# Side-chain changes in a minibinder against a Paraburkholderia thioredoxin family protein

Target sequence: MKLTRMMPSALAALLFSMTAFAGTTAPFDQKMFDDLAHTGKPVIISVRAPWCPICKVQVPVEDSVMKSDAFKDVTLMTVDFDSQKDILKELNVSKQSAILVYKSGREVGRSIGDKNKDSIETLMKKAI

Starting binder sequence: DIKKIIIIFYIFQAIKILQQIRQKLDLLKRNPGNPELRENIEEQLEELYEQLEEQIEIIKLLL

This is the structural model for those sequences.
Amino acid sequence: MKLTRMMPSALAALLFSMTAFAGTTAPFDQKMFDDLAHTGKPVIISVRAPWCPICKVQVPVEDSVMKSDAFKDVTLMTVDFDSQKDILKELNVSKQSAILVYKSGREVGRSIGDKNKDSIETLMKKAI
Amino acid sequence: DIKKIIIIFYIFQAIKILQQIRQKLDLLKRNPGNPELRENIEEQLEELYEQLEEQIEIIKLLL
């Protein structure tokens, strides 16, 4: 999306400016995961592959949830199923399309192959 | 006084934005060798700075 910064018009400025906060998405990094866990910050793990049809359904749902204000303090970390097998082994994940939720360094939920928007959102909400 | 109440609301909004900016900068500080994280956070910071500027401009209009 191009950076089009619009100054509020005189009418829009008289209403209310709304804040829009969002969570952070980044590739999985062990140091970052350990730091977030140690400081008690929630983390969501999204295991993806470019050839994965279920992932194509999951990613837009995950992105939408992460853009909500409720998730502003949540980090979603992406794990590539093909190139990060050692991470998958540590997480005890054997399939792409897995979503794992960590709160205060502890896993509080996971799913594999979930395509349902409501159940994905319910799982991710365990982070908050 | 309604004007004061509105100003206080925008001050609280600005404080929330500043807290978010601090959180994002802390993530960068703690993870300096992650260029994709840096790119994503720099995008978010740009949006947060815009939001903060908007709150400050509204406060200035009400003073």

The 63-residue binder meets the target with two helices and their connecting loop. The site comprises the target's loop from S17 to G23, its strand from T24 to P27, its helical M32, and K72 and D73 in another of its loops. All structures and effects are computed, by predicting complexes and comparing their interfaces, and none is measured. Each variant is compared with its parent, the best design up to that point. Residues belong to the binder unless assigned to the target.

## Y10K, K16E and L48Y

These changes together bring a predicted gain in affinity. In helix 1, Y10 rests on target S17, whereas K10 lies against target L15 and hydrogen-bonds to its backbone. E16 keeps the contact K16 makes with target F21. In helix 2, Y48 also retains F21, and its hydroxyl allows a new hydrogen bond to the backbone of target A22. The new backbone bonds plausibly outweigh the lost contacts of Q23 with target D73 and Q55 with target S17. All three changes are carried forward.

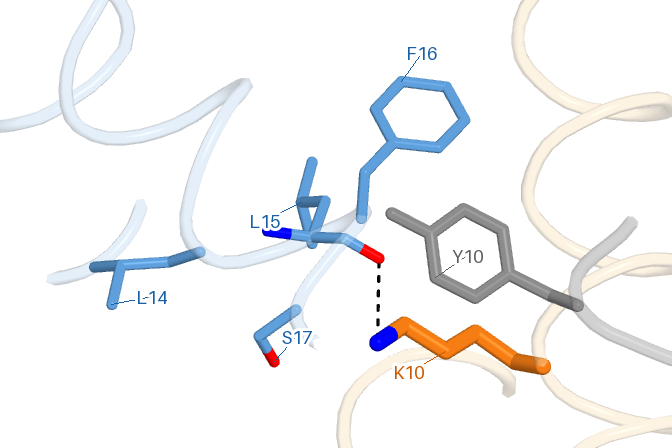
Y10K beside target L14 to S17, with the old side chain gray, the new one orange and target residues blue. Throughout, dashed lines are the polar contacts of just the one model drawn; some don't hold up in repeat predictions, and the text doesn't count them.

## E16L and Q20M

The likely effect of this helix 1 pair is that binding stays about the same. L16 only grazes target F21. M20 still lies against target F21 and K72 but lacks the hydrogen bond from Q20 to target D73, and K24 loses its bond to the target K72 backbone. These bonds appear dispensable in this combination. The parent is retained.

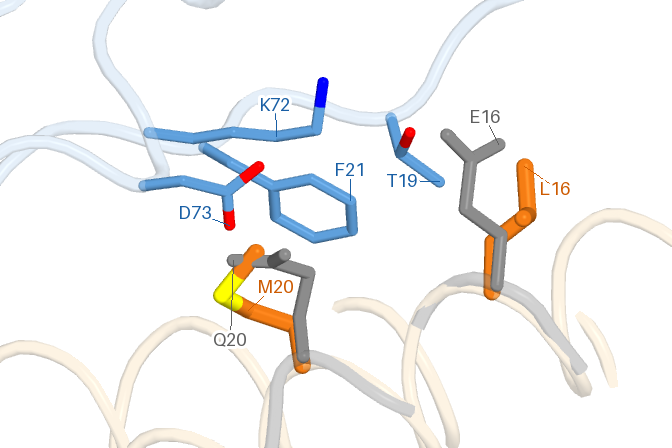
Q20M and E16L with target T19, F21, K72 and D73.

## L27V, R30Y and Y48R

This variant is predicted to bind far more weakly than the parent. No reliable complex emerges, so only the old contacts are known: L27 against target T24, the salt bridge from R30 to target D35, and Y48 on target F21 and A22. Shortening the leucine, removing a charge and replacing a ring could each contribute.

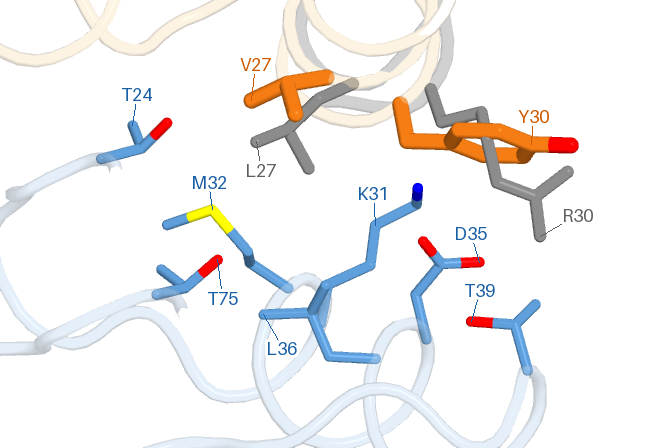
R30Y and L27V overlaid on the parent's pose, near target T24, K31, M32 and D35.

## R30Q

Relative to the parent, R30Q strongly disfavors the modelled complex. R30, at the end of helix 1, pairs with target D35 and bonds through its own backbone to target K31. Neutral Q30 scarcely reaches either, and K24 and Q44 lose bonds to the target backbone. The arginine probably anchors this end of the interface, and a new salt bridge from E16 to target K72 does not compensate.

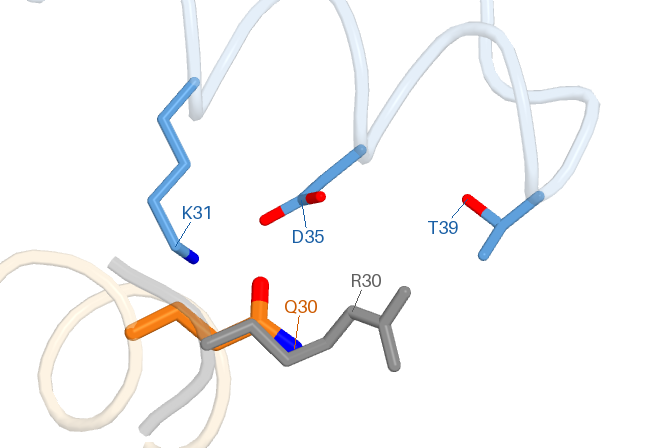
R30Q with target K31, D35 and T39.

## I17M and L37S

Together these changes give a large predicted loss of affinity. In the parent, I17 in helix 1 covers target T19 and F21, and L37 in helix 2 covers target A26 and M32. The variant cannot be placed with confidence. Small, polar serine may leave a nonpolar patch uncovered, and flexible methionine may fit less snugly than isoleucine, but neither change is isolated.

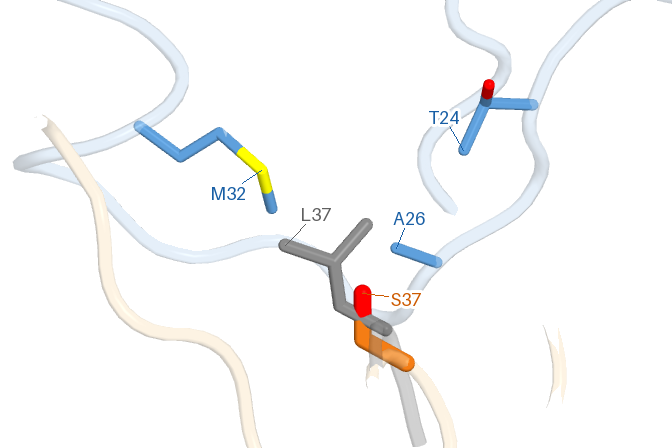
L37S overlaid on the parent's pose, near target T24, A26 and M32.

## K24E

K24E is expected to make binding much weaker. From helix 1, K24 hydrogen-bonds to target T24 and to the backbones of target A22 and K72, linking separate stretches of the target chain. Glutamate cannot donate hydrogen bonds to backbone carbonyls and brings a negative charge among them, which may explain why no dependable binding mode is found.

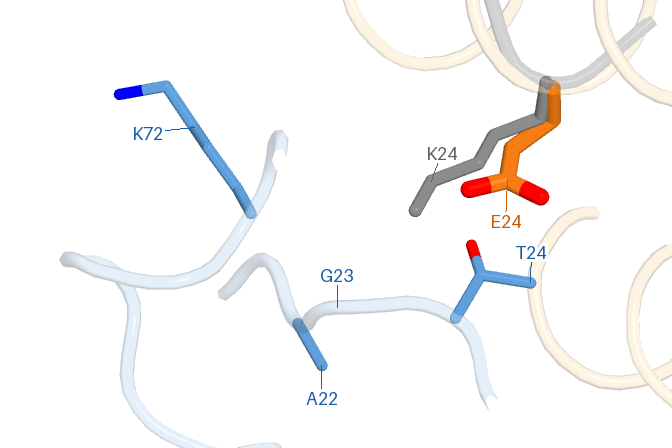
K24E overlaid on the parent's pose, near target A22, G23, T24 and K72.

## Y48A

The Y48A variant is a weaker binder in the prediction. Alanine gives up both the packing against target F21 and the bond to the target A22 backbone, and Q44 loses its own bond to that backbone. With this change isolated, the tyrosine side chain appears to be a real contributor.

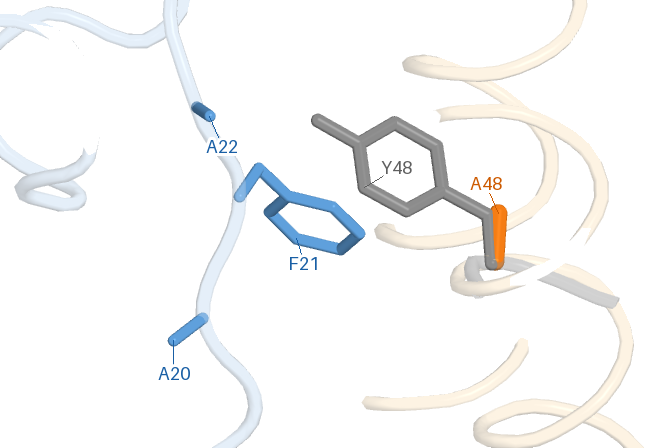
Y48A with target A20, F21 and A22.

## K24R and R30Q

This pair seems to disfavor the predicted complex. R24 preserves the bonds to the backbones of target A22 and K72 but misses target T24. Q30 keeps the backbone bond to target K31 without the salt bridge to target D35. The loss is smaller than with R30Q alone, and Q23 regains a bond to target D73, so arginine may be tolerated at position 24. The parent still stands.

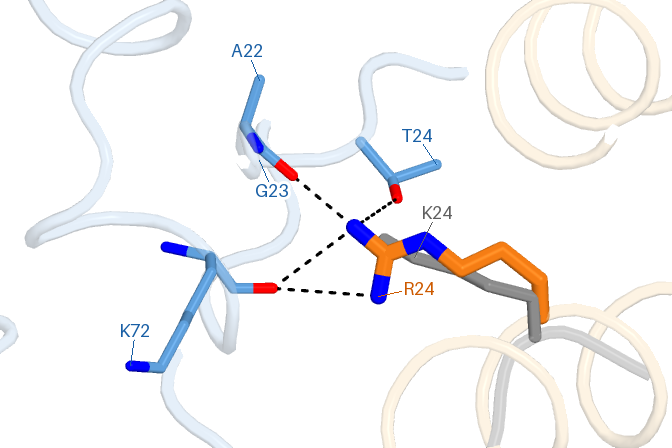
K24R with target A22, G23, T24 and K72.

## Q20W

Q20W points to a large drop in computed affinity. Q20 sits against target F21 and K72 while bonding to target D73, and its replacement leaves no credible complex. Because methionine is tolerated without that bond, at least alongside E16L, the bulk of the rigid indole is the likelier cause.

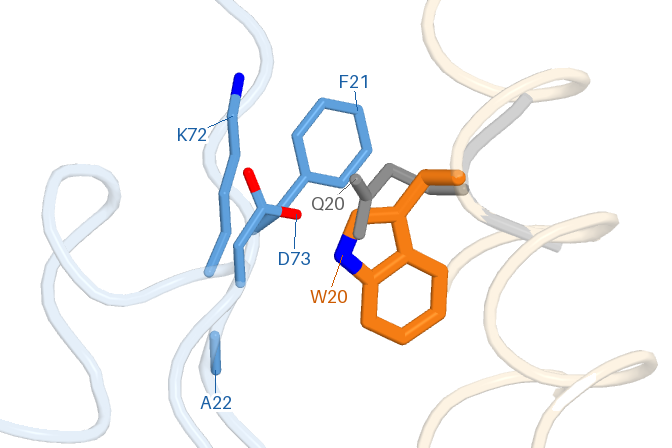
Q20W with target F21, A22, K72 and D73.

## L37F, Q44M and Y48F

The predicted effect of these helix 2 changes is weaker binding. F37 adds target T24 and P27 to the leucine's contacts. However, M44 cannot make the glutamine's bonds to the backbones of target A22 and G23, and F48 keeps target F21 but loses the A22 bond. N40 and Q51 also lose bonds to the target backbone. Extra nonpolar contact apparently does not replace this polar network.

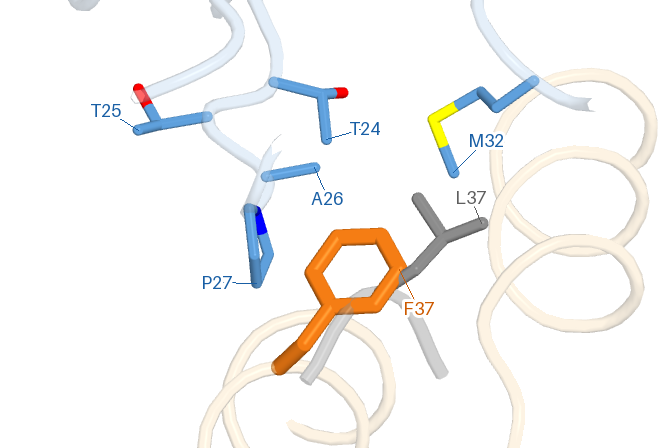
L37F with target T24 to P27 and M32.

## Q20R

With Q20R, the design is modelled as a weaker binder. R20 gains a salt bridge with target D73 and a bond to the target K72 backbone, but sits near the positive charge of that lysine. K24 loses its bond to the same backbone, and Y48 its bond to target A22. The larger, charged side chain seems to disturb more than it adds.

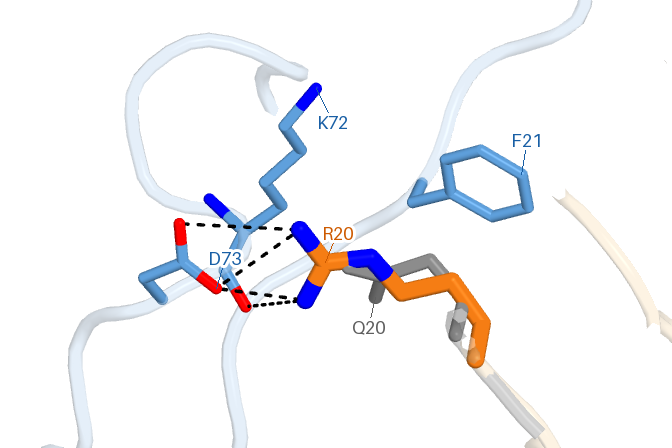
Q20R with target F21, K72 and D73.

## K10H, R30D and E36R

Compared with the parent, these changes disfavor the computed complex. H10 makes no persistent contact where K10 reaches target L15. D30 retains the backbone bond to target K31 but cannot pair with acidic target D35. In helix 2, R36 rests on target P27 just as E36 does. The losses at positions 10 and 30 are the plausible causes.

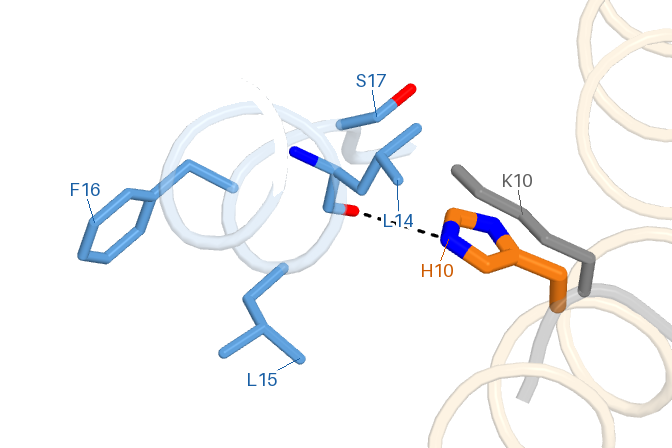
K10H with target L14, L15, F16 and S17.

## F9S, K10H and N34Y

This combination lowers predicted affinity. In helix 1, S9 loses the faint contact of F9 with target S17 and M18, while H10 bonds to the backbone of target L14 instead of L15. In the binder's loop, Y34 bonds to target D29 and lies against it and target M32, which N34 only brushes. Any benefit there may be masked by the helix 1 changes.

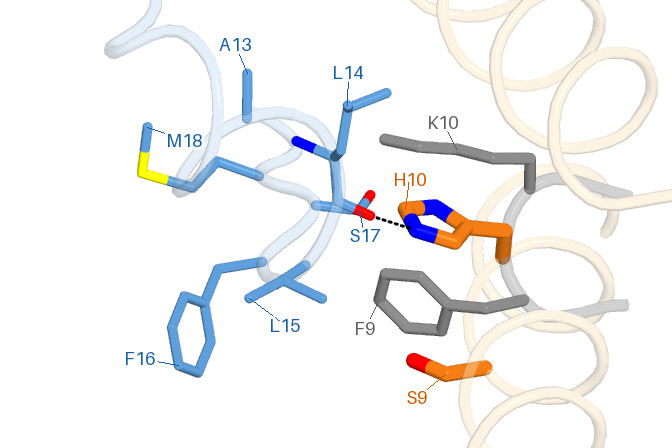
K10H and F9S with target A13 to M18.

## F9I and E16D

Binding is expected to become far weaker with this pair, and no reliable pose results. F9 only skims target S17 and M18, and E16 rests on target F21, so the old contacts do not explain so large an effect. Isoleucine and aspartate both favor helices less than the residues they replace or than leucine does, so helix 1 itself may suffer.

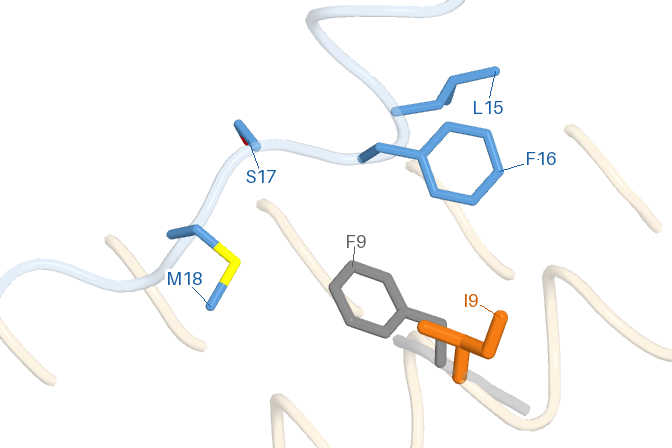
F9I overlaid on the parent's pose, near target L15 to M18.

## Q23N and E39K

This variant is predicted to be a stronger binder than the parent. N23 in helix 1, like Q23, is only marginally in contact with target D73, and position 39 in helix 2 has no lasting target contact before or after. The contacts therefore do not explain the gain, although the binder's net charge becomes more positive. Both changes are carried forward.

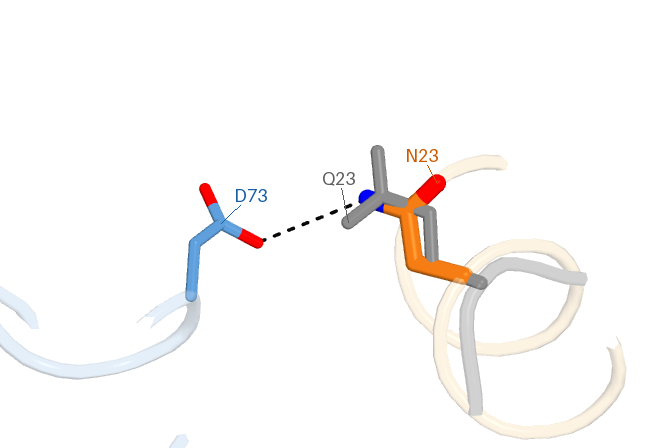
Q23N with target D73.

## N34I

Relative to the new parent, N34I favors the modelled complex. N34 in the connecting loop hardly meets target P27, D29 and M32, whereas I34 settles against them. A branched nonpolar side chain plausibly suits the proline ring and methionine, extending the patch beside L37. The change is carried forward.

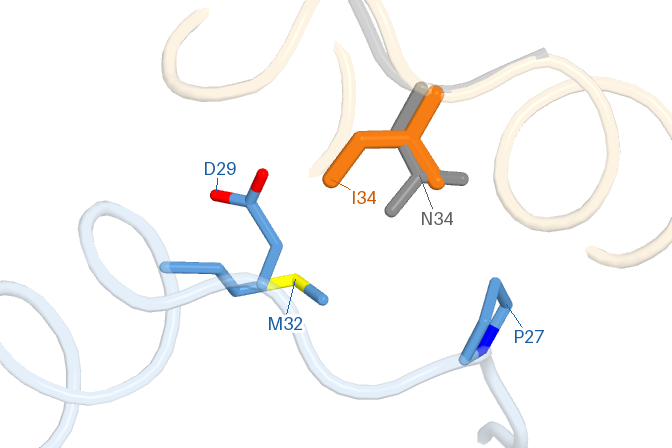
N34I with target P27, D29 and M32.

## I6M, Y48W and Q51M

These changes cause a large loss of predicted affinity. In helix 1, M6 adds target F16 to the isoleucine's contact with target L15. W48 stays on target F21 but loses the bond to target A22. In helix 2, M51 gives up the glutamine's packing on target T19 and A20 and its bond to the A20 backbone, and Q44 loses its bond to target T24. Again, added nonpolar contact seems a poor trade for hydrogen bonds.

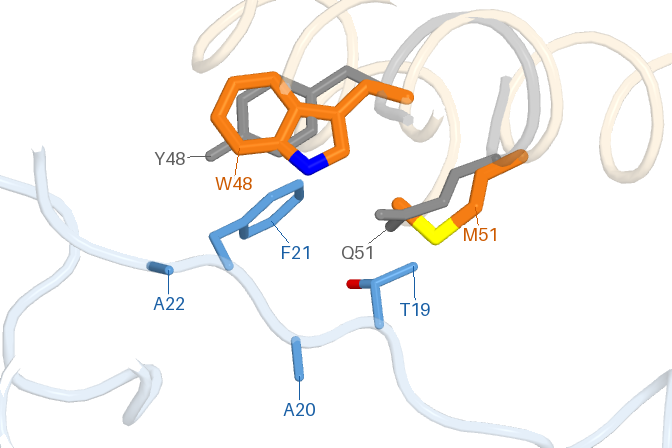
Q51M and Y48W with target T19 to A22.

## The resulting design and the target's preferences

The best design carries Y10K, K16E, Q23N, N34I, E39K and L48Y. It has a confidently modelled interface and is predicted to bind far better than the starting design.

Final binder sequence: DIKKIIIIFKIFQAIEILQQIRNKLDLLKRNPGIPELRKNIEEQLEEYYEQLEEQIEIIKLLL

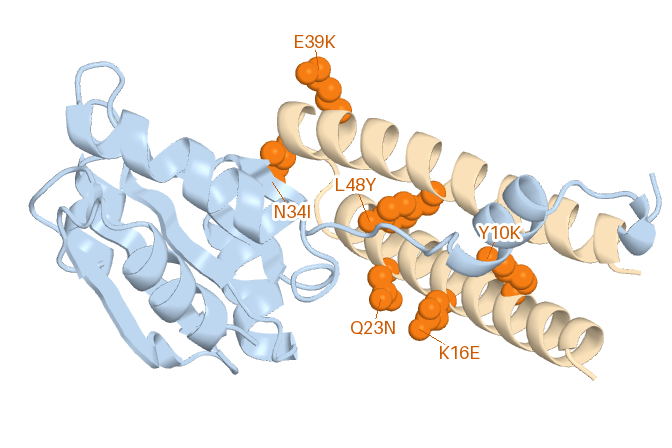
The final complex, with the target pale blue, the binder pale orange and side chains that differ from the start as orange spheres.

The predictions favor a binder that satisfies the exposed backbone from target A20 to T25 while covering target F21. Single changes support a positive hydrogen-bond donor at position 24, tyrosine at 48, and arginine at 30 opposite target D35. Q44, Q51 and K10 also bond to the target backbone, though their support comes only from combined changes.

Nonpolar side chains are favored around target A26, P27 and M32, most clearly isoleucine at 34 and probably leucine at 37, with I17 covering target T19 and F21. Position 20 appears to suit a medium-sized, neutral residue such as glutamine or methionine.

The predictions argue against an acid at 24, loss of the positive charge at 30, truncation at 48, and tryptophan or arginine at 20. They also discourage exchanging the hydrogen-bonding residues of helix 2 for nonpolar ones.